Side-chain requirements for a minibinder against UPF0235 protein HOQ03_12060

An exposed β-strand poses a problem of specificity: its backbone offers hydrogen bonds that almost any extended peptide could supply, so recognition must also draw on the surrounding side chains. The site considered here, on UPF0235 protein HOQ03_12060 from Actinomycetota, combined such a strand with nonpolar valines, basic arginines and a neighbouring helix bearing proline and acidic residues.

The target sequence, possibly one domain of the protein, was: MLCVVVASTTRVRLRVAPGAAKPGVVGRHGDAWKLRVAAPPEHGRANDAVVALLAETLDVPRTSVTLVSGASSRNKIVELAGIAPDEIERRLATAGGQETQTG

The starting 86-residue minibinder was: SNFMKQKFEKKDGKYIFTFILPAKGIESKITVTVKKDPQEGLEAFKKEARKILKHYKPLFKDEKEYEKEKKELEKGFKEIEKKINQ

A model of the two together, with the target as the first chain:
Amino acid sequence: MLCVVVASTTRVRLRVAPGAAKPGVVGRHGDAWKLRVAAPPEHGRANDAVVALLAETLDVPRTSVTLVSGASSRNKIVELAGIAPDEIERRLATAGGQETQTG
Amino acid sequence: SNFMKQKFEKKDGKYIFTFILPAKGIESKITVTVKKDPQEGLEAFKKEARKILKHYKPLFKDEKEYEKEKKELEKGFKEIEKKINQ
Repeated sequence: MLCVVVASTTRVRLRVAPGAAKPGVVGRHGDAWKLRVAAPPEHGRANDAVVALLAETLDVPRTSVTLVSGASSRNKIVELAGIAPDEIERRLATAGGQETQTG
Repeated sequence: SNFMKQKFEKKDGKYIFTFILPAKGIESKITVTVKKDPQEGLEAFKKEARKILKHYKPLFKDEKEYEKEKKELEKGFKEIEKKINQ
């Protein structure tokens, strides 16, 4: 069993708008996914909200979502384990489409 | 080639195979580690790298570019196999 060890991860670029009244995935914005979070930007609160939003949206544990760059920036990079890159794109696109569908 | 990165190294008594596939906005990384049999490691690496590249197919603009990257992937495997043998 442990003769071969495989590790697979995918990094995704984000553009984050903190302090938003209506949190959620907005949609594709250039090479990034735009997110809105209700939490304010300071002291990791927006970062925690980003991790929570992504874990919920991608249906993965929070431990599968790691902020690897941009802790103090609206431009962030997260690393995702346990989910394939095409599924990441599909689920984020669906979440952004649901937002535009609000009735 | 200059898009995908493949690396084979012997470190800390292990054989380590690394594949990095960047596309606009995302970047996947695969690491395969074996202790004793680098040929077994290479076969696992081929399997995983092929699988992740296939997942990237919807992210390519057209099939010609995807097929080009598939050919580059296989070329890289041959180069790694050469390093394993010498």

Initially, binder E27, K29, T31 and T33, in the third strand, paired through their backbones with target R11, T9, A7 and V5. The binder's first helix lay against target V4, V6, A84, P85, D86 and E89, while the loop residue K24 made a backbone hydrogen bond to target R28.

Each variant was compared with the parent sequence, the best design up to that point. All structures and effects came from computational prediction and scoring of the interface, and none was confirmed by experiment.

(1) Substituting G to V at position 25 and Y to F at position 56 produced a large predicted loss. In the loop, V25 gained a backbone hydrogen bond with target R13 and contact with target D31 and A32, but K24 lost its bond to target R28. In the helix, F56 met target P85 as tyrosine had. The added bulk at position 25 may have displaced the loop.

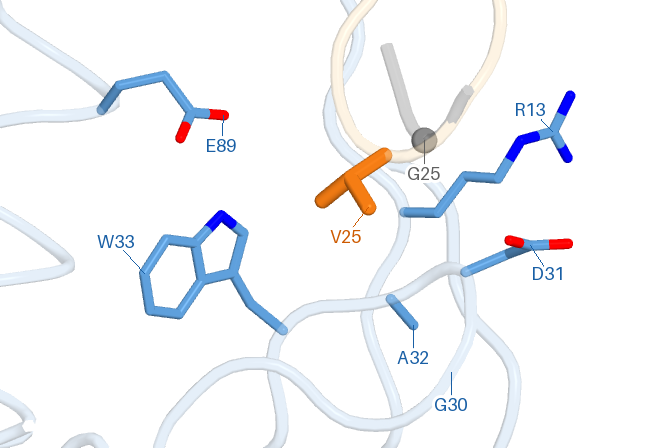
G to V at position 25 near target R13, D31 and A32, with the old side chain gray, the new one orange and target residues blue. Each close-up shows one of several predicted models, with close polar atoms joined by dashes; only those that persist from model to model count as bonds in the text.

(2) With V to L at position 34 and H to K at position 55, the variant scored far below the parent sequence. V34 had only grazed target C3 and V4, whereas helical H55 had contacted target A84, P85 and D86, hydrogen-bonding to the last. The complex could not be modelled reliably, leaving removal of the histidine a plausible but unisolated cause.

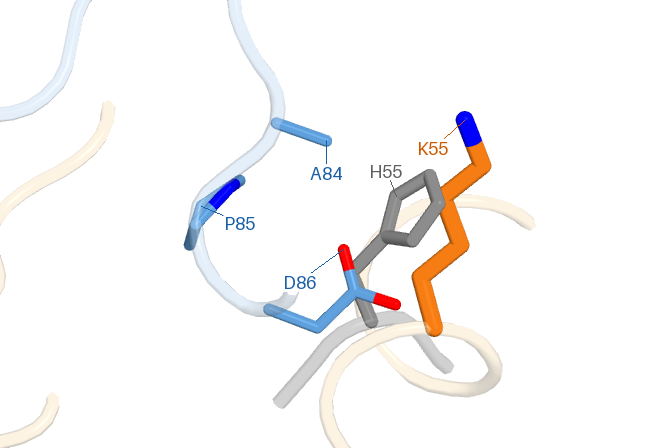
H to K at position 55, with target A84, P85 and D86.

(3) For I to V at position 26 with E to G at position 48, the predicted effect was strongly negative. I26 had rested against target T10 and P85, and E48 against target V6. No dependable binding arrangement emerged. Both substitutions removed packing surface, and glycine may also have loosened the helix.

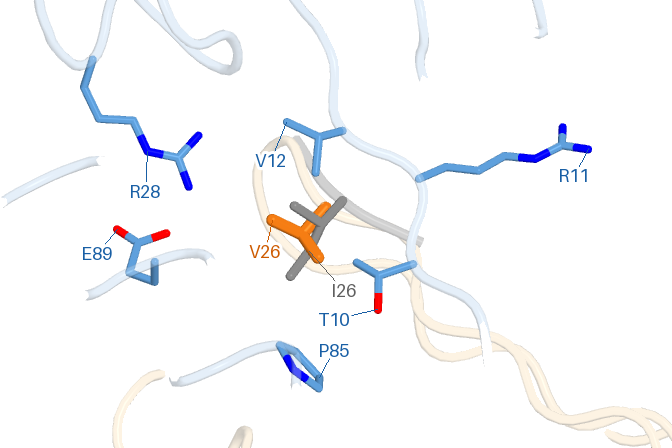
I to V at position 26, with target T10, V12 and P85.

(4) Changing K to R at position 24 left the prediction essentially unchanged, and the substitution was not retained. Arginine preserved the positive charge and the backbone hydrogen bond to target R28, adding no contact.

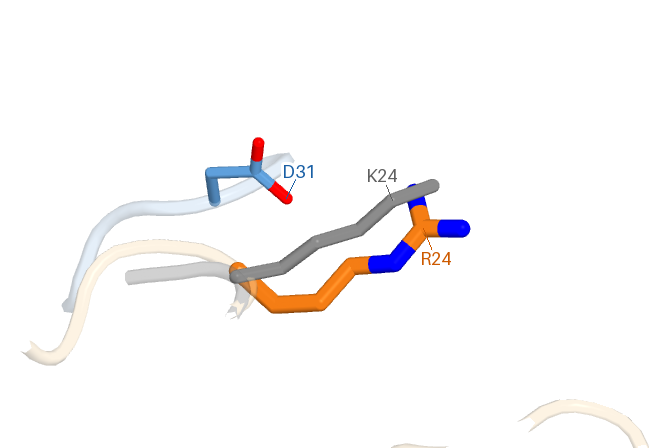
K to R at position 24, beside target D31.

(5) The variant carrying E to H at position 27 and I to F at position 30 was expected to be a much weaker binder. H27 kept the strand pairing and leaned on target R11, while F30 met target S8 more fully than isoleucine had. However, the contacts of K24, E48 and H55 with target R28, V6 and A84, respectively, disappeared, suggesting that the rings shifted the interface.

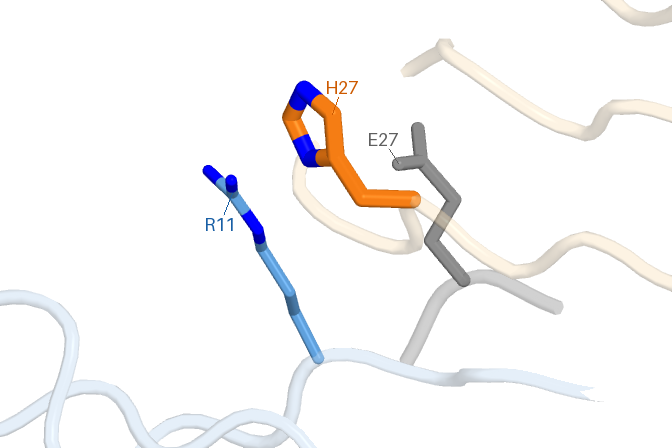
E to H at position 27, beside target R11.

(6) Combining V to I at position 32 with H to I at position 55 gave a predicted loss. Strand position 32 still touched target V6. I55 reached only target D86, and its nonpolar side chain could not replace histidine's hydrogen bond, which may explain the decline.

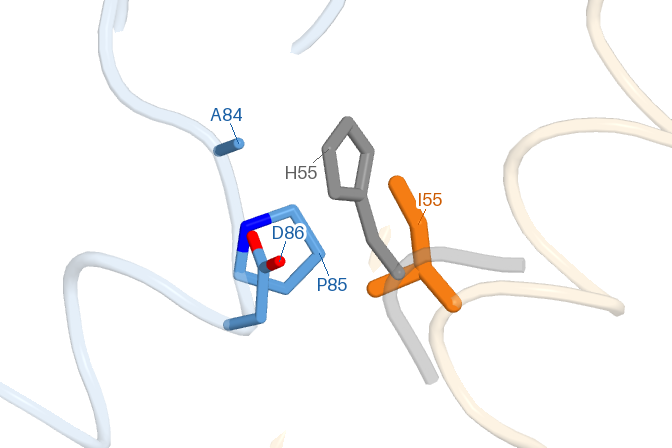
H to I at position 55, with target A84, P85 and D86.

(7) The pair G to D at position 25 and K to S at position 29 scored below the parent sequence. D25 formed a salt bridge with target R13, and S29 added a hydrogen bond to target T9. These apparently failed to offset the lost bonds from K24 to target R28 and from H55 to target D86.

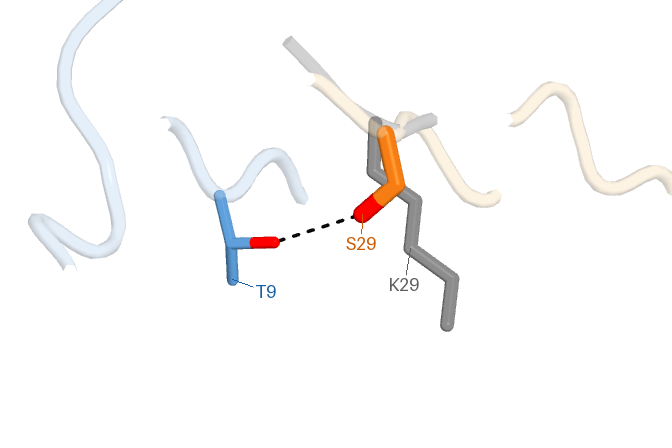
K to S at position 29, beside target T9.

(8) Alone, M to L at position 4 had a strongly negative predicted effect. Neither residue in this binder loop maintained contact with the target, yet K24 and H55 again lost their hydrogen bonds. Local contacts did not explain the result.

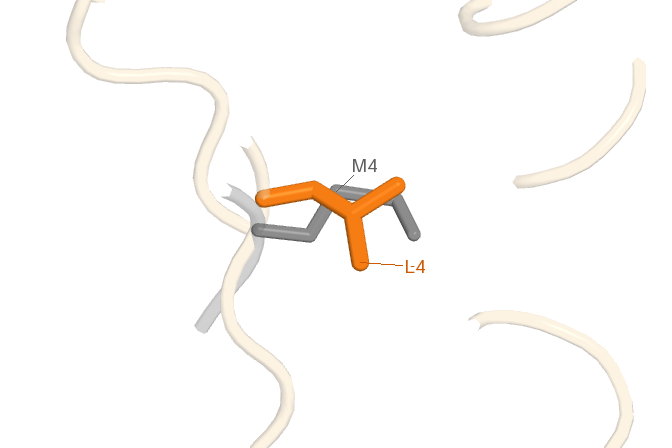
M to L at position 4, with no target residue near enough to draw.

(9) Substitution of E to I at position 27 brought a large predicted loss, and the binder could not be placed with confidence. Glutamate had paired with the backbone of target R11. Its negative charge may also have complemented that arginine, although no salt bridge was modelled.

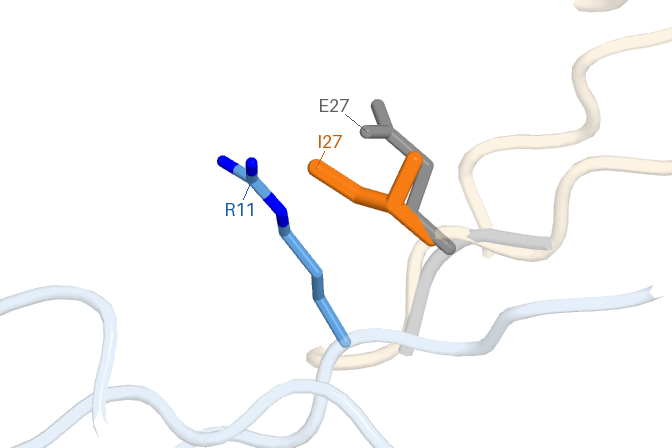
E to I at position 27, beside target R11.

(10) With E to W at position 27 and V to N at position 34, the variant scored far below the parent sequence. W27 kept the backbone pairing and lay against target T9 and R11, while N34 hydrogen-bonded to the backbone of target C3. The K24 and H55 hydrogen bonds vanished, so the new strand contacts seemingly came at the expense of the loop and helix.

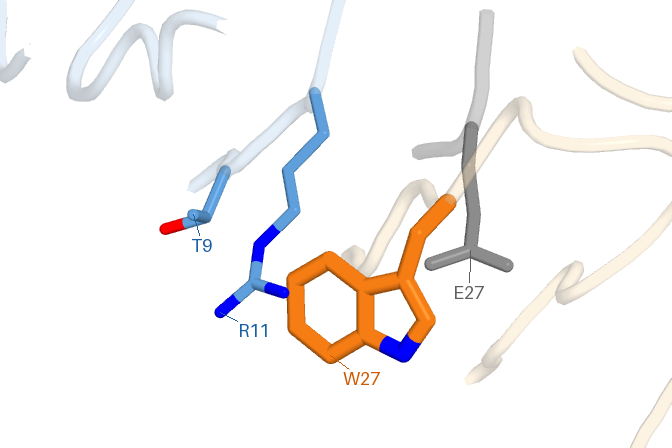
E to W at position 27, with target T9 and R11.

(11) The substitution E to D at position 48 was expected to yield a much weaker binder, and it gave no reliable model of the complex. Charge was conserved, so glutamate's advantage probably lay in its longer reach toward target V6 or its greater helix propensity.

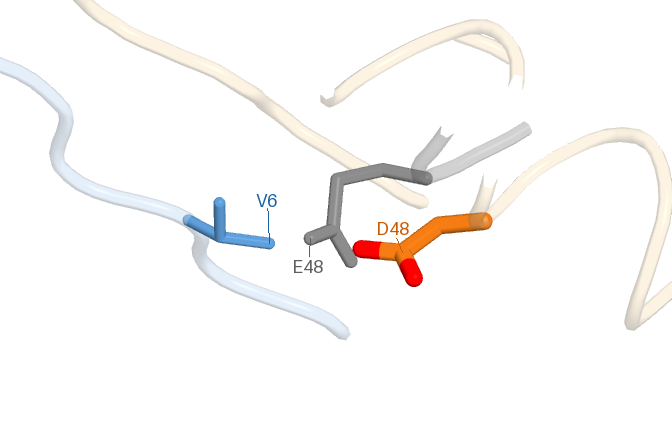
E to D at position 48, beside target V6.

(12) Substituting K to Q at position 35 and Y to F at position 56 produced a predicted gain, and this variant became the parent sequence. In its loop, Q35 brushed target M1 as well as the C3 that lysine had grazed, while F56 retained contact with target P85. These small differences neither explained the gain nor assigned it to one substitution. The shared F56 did, however, point to V25 as the likelier liability in variant 1.

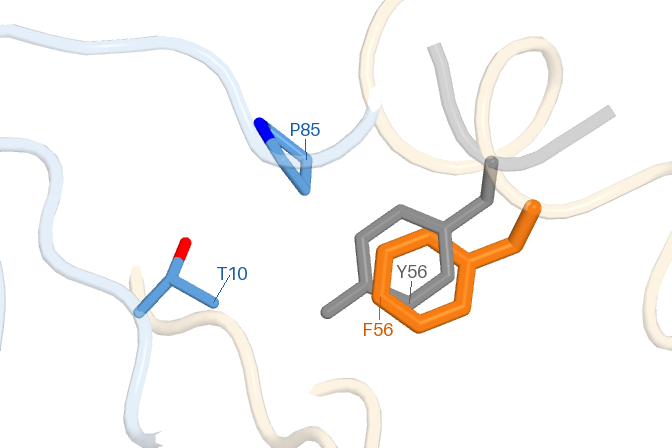
Y to F at position 56, with target T10 and P85.

(13) For G to S at position 25 with E to K at position 27, the predicted effect was strongly negative. In the new parent sequence, these positions paired with the backbones of target R13 and R11; the variant had no trustworthy placement. Lysine may have repelled those arginines, or serine restricted the loop.

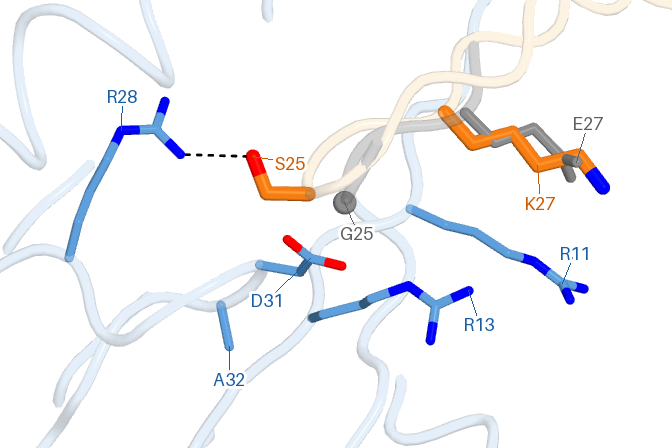
G to S at position 25 and E to K at position 27, with target R11, R13 and R28.

(14) Changing F to N at position 56 caused a large predicted loss. Asparagine scarcely reached target P85, H55 lost its contact with that proline and its bond to target D86, and S28 lost its bond to target T10. An aromatic ring, well suited to covering proline, probably supported this whole region.

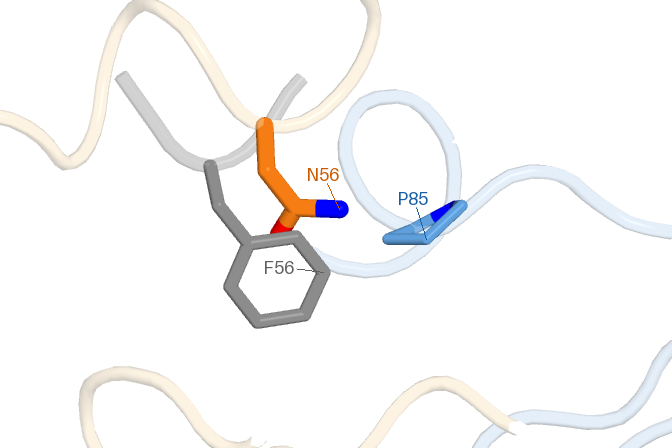
F to N at position 56, beside target P85.

(15) Introduced alongside the inherited Q35 and F56, K to R at position 24 scored far above the parent sequence and was carried forward. Lysine in this background had only skimmed target D31. Arginine made a backbone hydrogen bond to target R28 and lay against it despite their like charges, as flat guanidinium groups can. Binder P58 and L59 also gained contact with target D86 and E89. The contrast with variant 4 suggested that the benefit depended on the surrounding sequence.

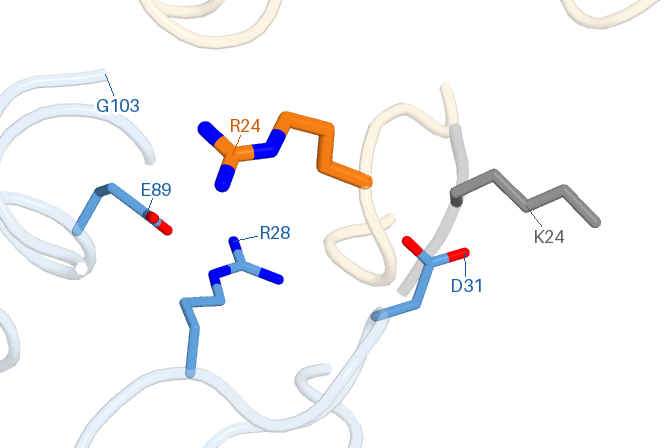
K to R at position 24, with target R28, D31 and E89.

(16) The variant with V to I at position 32 and H to F at position 55 was expected to be a much weaker binder. I32 still met target V6. F55 contacted target P85, D86 and E89 without a hydrogen bond, and R24 disengaged from target R28. A ring alone seemed insufficient at position 55, although I32 could have contributed, as in variant 6.

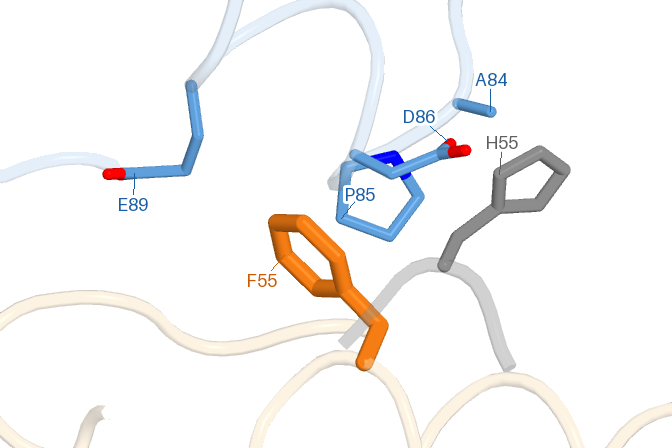
H to F at position 55, with target P85, D86 and E89.

(17) A large predicted loss followed in none but one step of analysis here: E to A at position 27. Backbone pairing with target R11 survived, but R24 no longer rested against target R28, nor P58 against target D86. The glutamate side chain therefore appeared to matter beyond strand pairing, perhaps through its charge.

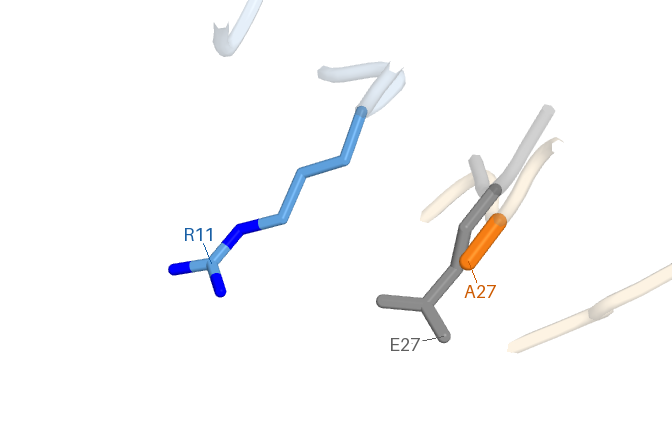
E to A at position 27, beside target R11.

(18) With I to Q at position 52, the variant scored below the parent sequence. Glutamine still touched target P85, but H55 lost contact with that proline and S28 lost its bond to target T10. A branched nonpolar side chain may have seated the helix better.

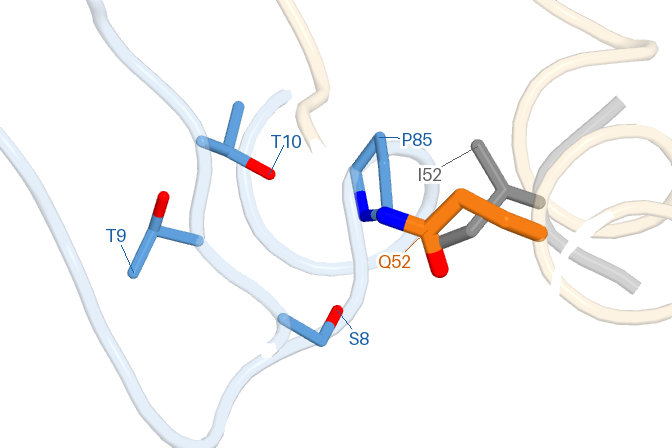
I to Q at position 52, with target T10 and P85.

Variant 15 was the best design overall, carrying R24, Q35 and F56. It scored far above the starting design, with a confidently predicted interface.

Its sequence was: SNFMKQKFEKKDGKYIFTFILPARGIESKITVTVQKDPQEGLEAFKKEARKILKHFKPLFKDEKEYEKEKKELEKGFKEIEKKINQ

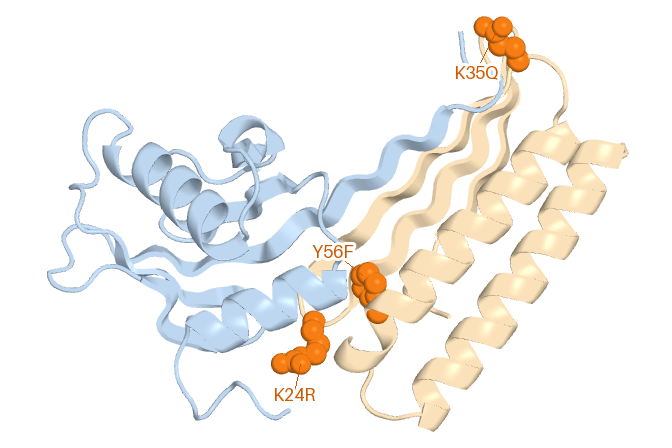
The final complex, with the target pale blue, the binder pale orange and side chains differing from the start as orange spheres.

Taken together, the predictions favored backbone pairing from binder positions 25 to 33, supported by the adjoining loop and helix. Near the target's arginines, they preferred glutamate at 27, probably glycine at 25, and arginine at 24 once Q35 and F56 were present. Around target P85 and D86, they favored nonpolar I52, an aromatic ring at 56 and hydrogen-bonding H55, although the histidine was never varied alone. Beside target V6, they preferred the full length of E48. The changes to avoid were shortening position 48, removing the acid at 27, placing polar amides against the proline, replacing binder M4 with leucine, and adding local contacts at the cost of those with target R28 and D86.